The target is an HPt domain-containing protein from Edaphobacter.

Target sequence: MERGHVRPSAGDSLHLSALELILELIMDQKTEAKVDHLIAELWRKNLPSLRDRLDMLDRAAAEAASGKLTEATRAEAQSIAHKLAGNLGMFGYPKGSEVASKMEHALKTPTSETLLTLTELAKQLRQTLPGL

Starting antibody Fv, numbered sequentially along each chain: VH: EVQLVESGGGLVQPDGSLRLSCAVSGYPSLDLQAMNWIRQAPGKGLEWVASVYFTGSIYYNPSVKGRITISRDDSKNTFYLQMNSLRAEDTAVYYCARFDLSGDGYAFDVWGQGTLVTVSS VL: DIQLTQSPSSLSASVGDRVTITCRASQSISEEGDNYLNWYQQKPGKAPKLLIYAADKLESGVPSRFSGSGSGTDFTLTISSLQPEDFATYYCQQYYDLPYTFGQGTKVEIK

Co-folded model of the target and the binder:
Amino acid sequence: MERGHVRPSAGDSLHLSALELILELIMDQKTEAKVDHLIAELWRKNLPSLRDRLDMLDRAAAEAASGKLTEATRAEAQSIAHKLAGNLGMFGYPKGSEVASKMEHALKTPTSETLLTLTELAKQLRQTLPGL
Amino acid sequence: EVQLVESGGGLVQPDGSLRLSCAVSGYPSLDLQAMNWIRQAPGKGLEWVASVYFTGSIYYNPSVKGRITISRDDSKNTFYLQMNSLRAEDTAVYYCARFDLSGDGYAFDVWGQGTLVTVSS
Amino acid sequence: DIQLTQSPSSLSASVGDRVTITCRASQSISEEGDNYLNWYQQKPGKAPKLLIYAADKLESGVPSRFSGSGSGTDFTLTISSLQPEDFATYYCQQYYDLPYTFGQGTKVEIK
């Protein structure tokens, strides 16, 4: 992971407030690009784990649809959905984060009605993540 | 196979404007990339001009800031460079290039053939 | 801005020669074992072509006679046995900090 170090210079005397603003804009742009590179690296390094998590959610949805969802599988799927809801927004997939949050809520307080939504939600989640 | 084709170059008067296009063909399997404009004045080296990242972030070389705007039209799979207040020193071949972010190092791995912009004095 | 200075600016060599080109950055472009430097080849009238990324990793389809090395501020491109198709201009490029910059180029010519 690339990290830029940012150290404001205090040595220039000419028009200090304007120089400070210019330095802040330059640092912000550099910081923003390094964040984009960090996001790309984290996404790339997490792809195998992300695929496994999506597969687990698909299995939980299939088990729920067939009436075979165990408490162990429900709890694991809820934890996965919770983590994806938090992480996908950071990776630039806010729609995926929203779908993952809906899956988490359905798993947290399960009813026969909410569990039937899981198959469509799992399909929607994959649709928000092209290239997986 | 990803291919990039630039268009829109030509002769323009100083202080004039020009819009360059970069058409992208071939479908990438991942969205981890930034699209860039890189220019090369006749007989000179390469200069990075602007980027747009998969995150939507946009960056400009300070040498062109305020005069140049990069944009994209996702419905046409096309990227643009709007250049205003053109100067003789903007005369160059302009390349569209993909900065691939999906590997274990990042680089300009796909380039177009370039389009020539000439700013006559 | 990070300035990249290549040495030499030009060289003449014969087919079969070992060629070494250096790139020096005005500040370190390495961090936590990662090197933010790439090498490109450009022939007249053509777009640049990626050769080496991350200082020492060979791009797919690039002949193994090309290699890269270095870290920090000092980087090297080596062509172990120069071939007729290798007469070109070579550029190093950094992406450690914005603006991204290229070296001034090294022209490799027939002796």

Every structure and binding outcome described here is computed, not measured.

## H:T55V and H:Y59T

In the binder (chains H: and L:; target residues have no prefix), H:T55 and H:Y59 both hydrogen-bond to D36. The threonine also touches I39, while the tyrosine lies against Q29, E32 and A33. Swap in H:T55V and H:Y59T and predicted binding ends up far weaker. No reliable pose emerges. Valine lacks the hydroxyl and threonine lacks tyrosine's reach, so lost bonds to D36 are a plausible cause.

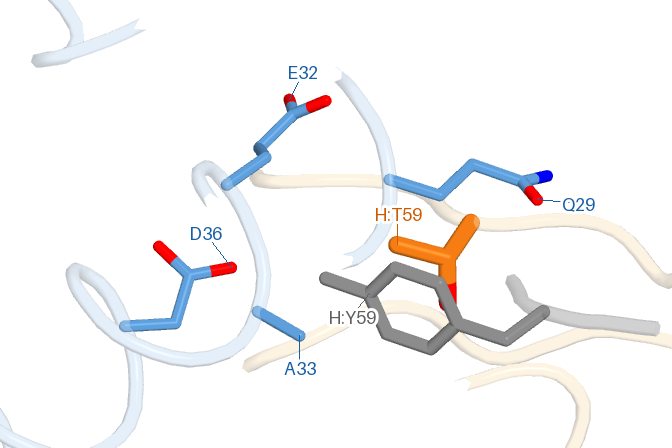
H:Y59T beside Q29, E32, A33 and D36, with the old side chain gray, the new one orange and target residues blue. Throughout, dashed lines are the polar contacts of just the one model drawn; the text follows the consensus of the predictions, so the two can differ.

## H:L32D and L:L98V

H:L32 rests on A40 and W43, and L:L98 on Q29 and A33. Once H:L32D and L:L98V are introduced, the design is expected to bind much more weakly. It cannot be placed with confidence. A short acid probably suits the nonpolar patch poorly, though trimming L:L98 may also cost packing.

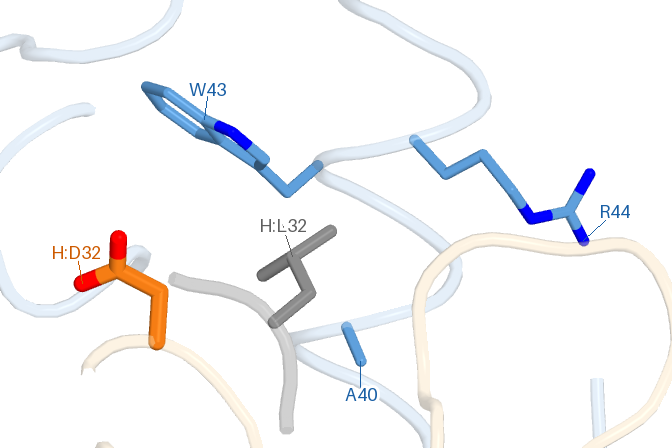
H:L32D laid onto the earlier design's pose, beside A40, W43 and R44.

## H:L32K and H:G103Q

H:L32K replaces the same leucine on A40 and W43, and H:G103Q replaces a glycine whose backbone bonds to R44. The variant's predicted affinity comes out ahead, making it the incumbent. The lysine keeps the leucine's packing and adds hydrogen bonds to Y93 and the F91 backbone. H:Q103 retains the R44 bond, while H:Y106 loses its bond to the H37 backbone. Lysine's long stem and polar tip seem well matched here, although neither substitution is tested alone.

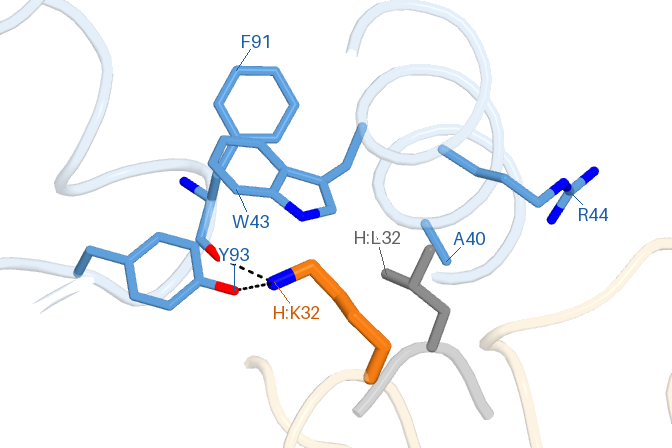
H:L32K among A40, W43, R44, F91 and Y93.

## H:F54I and H:F99E

H:F54 covers I39 and A40, whereas H:F99 only grazes H37. What H:F54I and H:F99E do to modelled binding is reduce it sharply. No dependable pose remains. Isoleucine may cover the helix less well than a ring, and glutamate may bring charge into a site that prefers none.

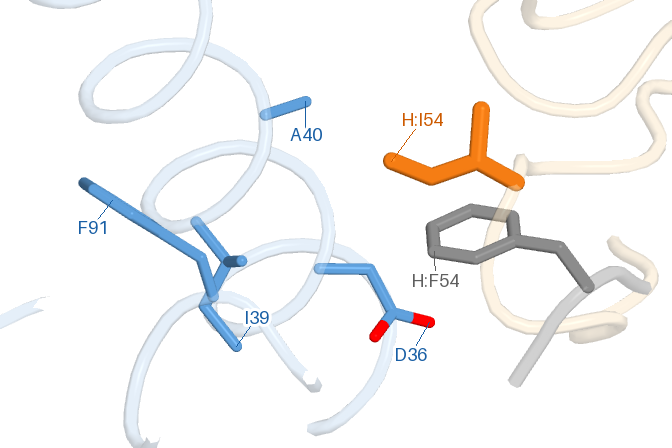
H:F54I beside D36, I39, A40 and F91.

## H:Y53N and L:Y95F

H:Y53 sits against D36 and H37 and hydrogen-bonds to the latter, which L:Y95 merely brushes. Swap in H:Y53N and L:Y95F and the Fv ends up a far weaker predicted binder. Its placement is uncertain. Asparagine is probably too short to reproduce the tyrosine's contacts, but the missing light-chain hydroxyl could matter too.

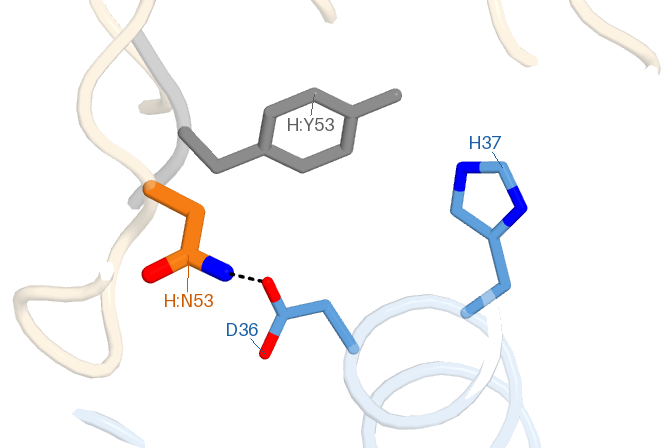
H:Y53N beside D36 and H37.

## H:P28N and L:D34R

H:P28 has no consistent target contact, and L:D34 lightly touches R7. Once H:P28N and L:D34R are introduced, computed binding becomes tighter, and both carry forward. L:R34 forms a salt bridge with E41, despite the like charge of K45 nearby, and H:N28 grazes P130. H:L30 gains packing on W43 and G131, H:Y106 recovers its H37 backbone bond, and H:K32 leaves A40. The gain could come from the charge pair, a resettled CDR-H1, or both.

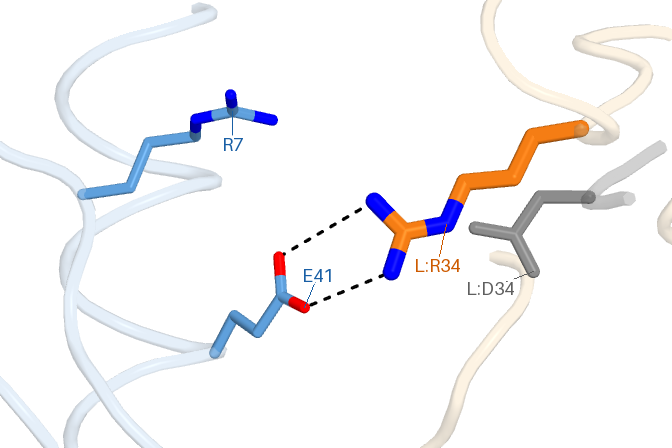
L:D34R with R7 and E41.

## H:F99Y and H:Y106L

H:F99Y adds a hydroxyl to a ring that skims H37. H:Y106L removes a tyrosine that lies on H37 and bonds to its backbone and to R44. Set against the incumbent, predicted affinity comes out far behind. H:L106 keeps only the packing, and H:Y99 makes no lasting contact. CDR-H1 loses backbone bonds to W43 and Y93, although H:D31 picks up Y93. The lost bonds or a poorly accommodated hydroxyl may be responsible.

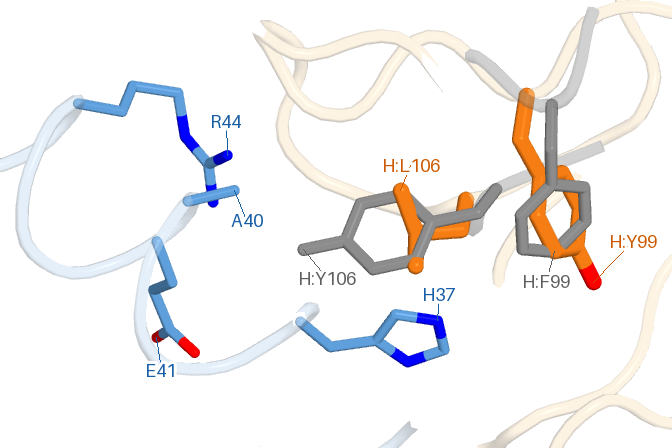
H:Y106L and H:F99Y near H37, A40, E41 and R44.

## H:L30R and H:L101F

H:L30 nestles against W43, G131 and L132, while H:L101 touches A40 and bonds through its backbone to R44. The predicted effect of H:L30R and H:L101F is to reduce binding. H:F101 reaches both H37 and A40 but lacks the R44 bond, and H:R30 disengages. The largely nonpolar site around W43 probably disfavors arginine there.

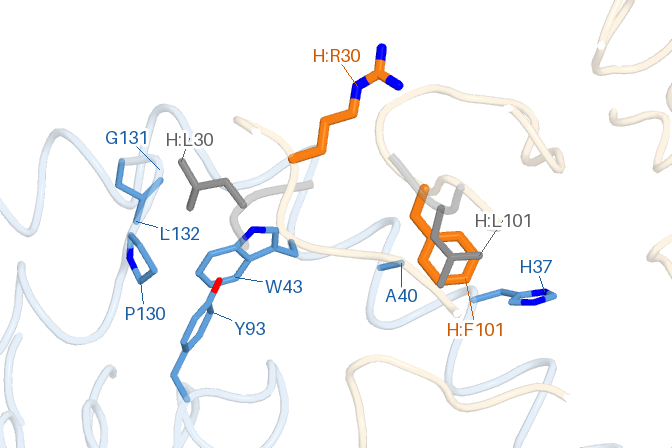
H:L30R and H:L101F with H37, A40, W43, G131 and L132.

## H:Y53H and H:Y59N

H:Y53 hydrogen-bonds to H37, and H:Y59 to D36 and the backbone of E32 and A33. Swap in H:Y53H and H:Y59N and modelled binding ends up much weaker. No trustworthy pose is found. Every variant that shortens either tyrosine fares badly, suggesting that both ring and reach matter, though neither position is changed alone.

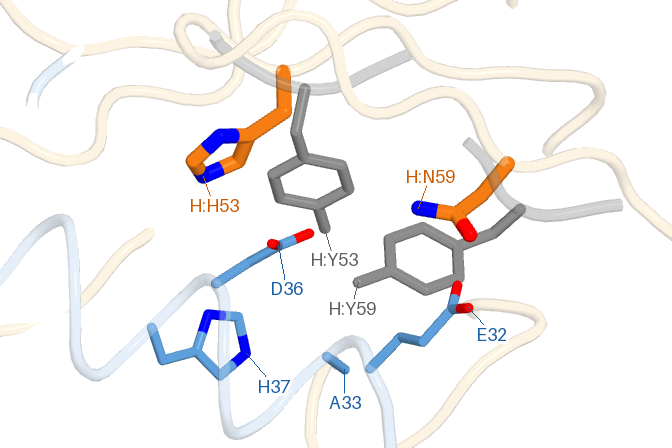
H:Y59N and H:Y53H beside E32, A33, D36 and H37.

## H:L101I and H:Q103R

H:L101 contacts A40 and R44, and H:Q103 now only skims R44. Once H:L101I and H:Q103R are introduced, the Fv becomes a weaker predicted binder. Isoleucine meets H37 and A40 but loses the backbone bond to R44, and arginine adds no firm contact. H:Y106 also loses its H37 bond. Branching near the backbone may distort CDR-H3, or R44 may repel the added charge.

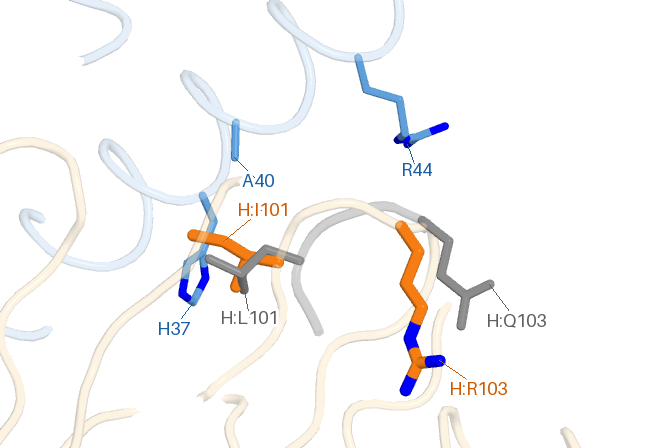
H:L101I and H:Q103R near H37, A40 and R44.

## H:T55A and L:D97E

H:T55A removes the threonine contacting D36 and I39, and L:D97E lengthens an acid paired with K34. Computed affinity comes out ahead of the incumbent's, so both are kept. H:A55 just brushes M90 and G92, L:E97 pairs with K30 instead, and H:F54 gains packing on D36. The new salt bridge or the repacking may explain the gain. The threonine's hydrogen bond appears dispensable, which casts suspicion on H:Y59T in the first variant.

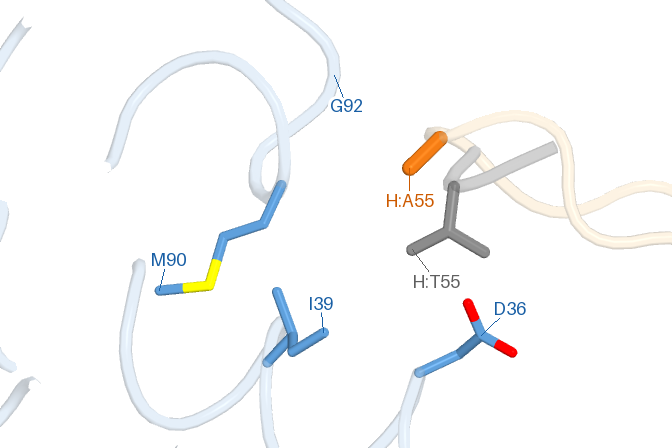
H:T55A with D36, I39, M90 and G92.

## L:R34G and L:Y95I

L:R34 pairs with E41, and L:Y95 lightly touches H37. What L:R34G and L:Y95I do to predicted binding is reduce it greatly. Neither new residue holds a target contact, the pose shifts, and CDR-H1 loses backbone bonds to W43 and Y93. The salt bridge, the tyrosine or both probably help orient the Fv.

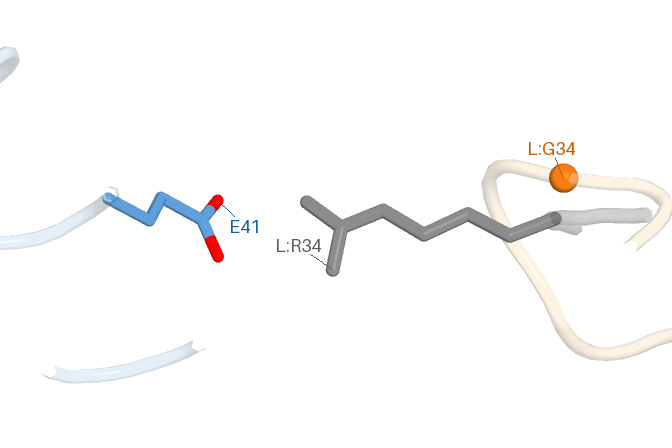
L:R34G beside E41.

## H:F99R and H:Q103D

H:F99 and H:Q103 make only glancing contact, with H37 and R44 respectively. Swap in H:F99R and H:Q103D and expected binding ends up far weaker. Both contacts stay marginal, with no salt bridge to R44, and H:Y106 loses its H37 bond and R44 packing. All three variants replacing H:F99 suffer heavily, so it may support the loop's shape, although each carries a second substitution.

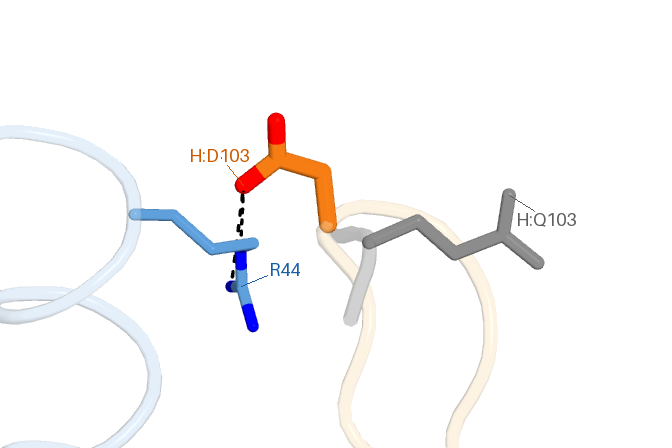
H:Q103D beside R44.

## H:L30V and H:Y106N

H:L30 now lies along P130, G131 and L132, with its backbone bonded to W43. H:Y106 touches and hydrogen-bonds to H37 and R44. Once H:L30V and H:Y106N are introduced, predicted binding tightens, and this variant becomes the incumbent. Valine keeps the backbone bond and settles against W43, L47 and L132, while H:N106 scarcely reaches H37. H:S29 gains contacts with Y93, and H:L101 with H37. A closer CDR-H1 fit may outweigh the lost tyrosine, which also makes H:F99Y the likelier cause of the earlier drop with H:Y106L.

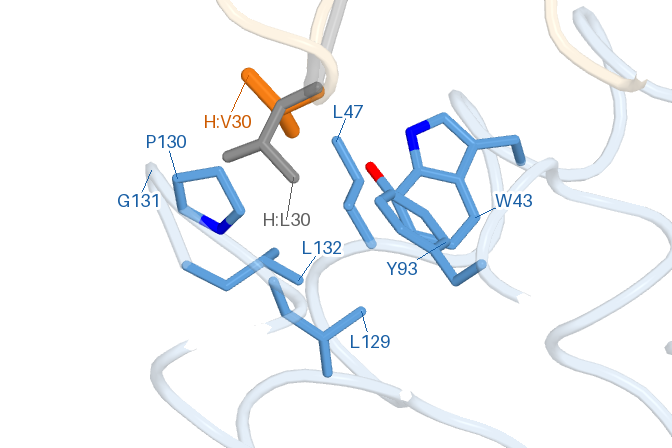
H:L30V among W43, L47, Y93 and L129 through L132.

## H:N28Q and H:D104N

H:N28Q lengthens a residue grazing P130 and G131, and H:D104N neutralizes an acid at the edge of R44. Set against the incumbent, modelled affinity comes out behind. H:Q28 has no persistent contact, H:N104 stays marginal, and H:S29 loses a hydrogen bond to Y93. That loss, or weaker attraction to R44, may account for the result.

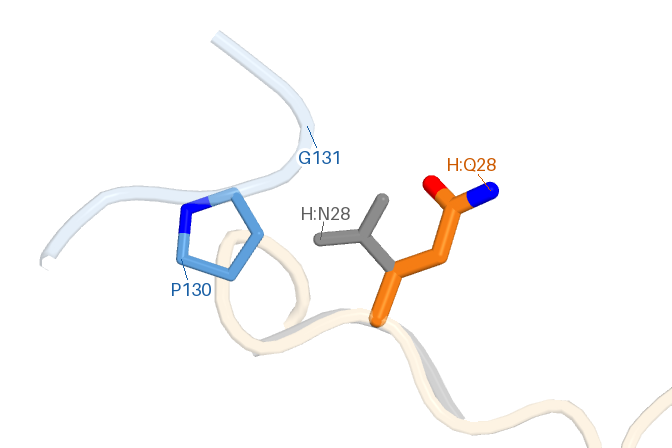
H:N28Q near P130 and G131.

## The resulting design and what the target favors

The best design combines H:P28N, H:L30V, H:L32K, H:T55A, H:G103Q, H:Y106N, L:D34R and L:D97E. It is predicted to bind far better than the start, with a confidently modelled interface.

Final sequence: VH: EVQLVESGGGLVQPDGSLRLSCAVSGYNSVDKQAMNWIRQAPGKGLEWVASVYFAGSIYYNPSVKGRITISRDDSKNTFYLQMNSLRAEDTAVYYCARFDLSQDGNAFDVWGQGTLVTVSS VL: DIQLTQSPSSLSASVGDRVTITCRASQSISEEGRNYLNWYQQKPGKAPKLLIYAADKLESGVPSRFSGSGSGTDFTLTISSLQPEDFATYYCQQYYELPYTFGQGTKVEIK

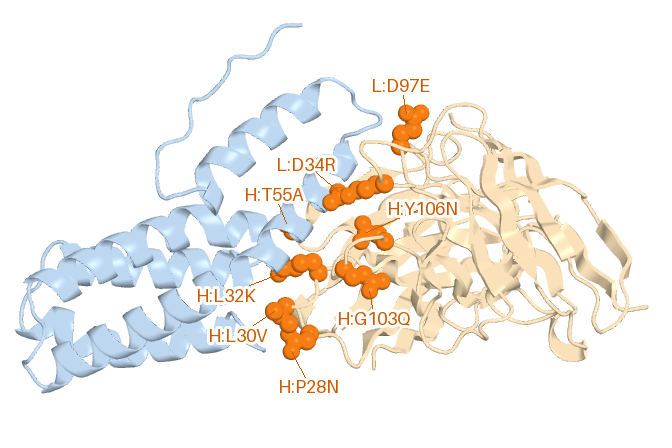
The final complex, with the target pale blue, the binder pale orange and side chains that differ from the start as orange spheres.

The predictions favor a binder that covers the target helix from E32 to L47. Aromatics carry the center: tyrosines at H:53 and H:59 bond to H37 and D36, and phenylalanine at H:54 covers I39 and A40, with leucine at H:101 alongside. Around W43, the preference is for a compact hydrophobe at H:30 and a lysine at H:32 that reaches F91 and Y93. At the rim, complementary charges pair L:R34 with E41, L:E97 with K30 and L:E31 with K34.

Smaller residues are tolerated at H:55 (alanine) and H:106 (asparagine). The predictions argue against shrinking the CDR-H2 aromatics, placing an acid at H:32 or arginine at H:30, and replacing H:F99 or L:Y95, however modest their contacts look. Because all substitutions come in pairs, each single-position preference remains an inference.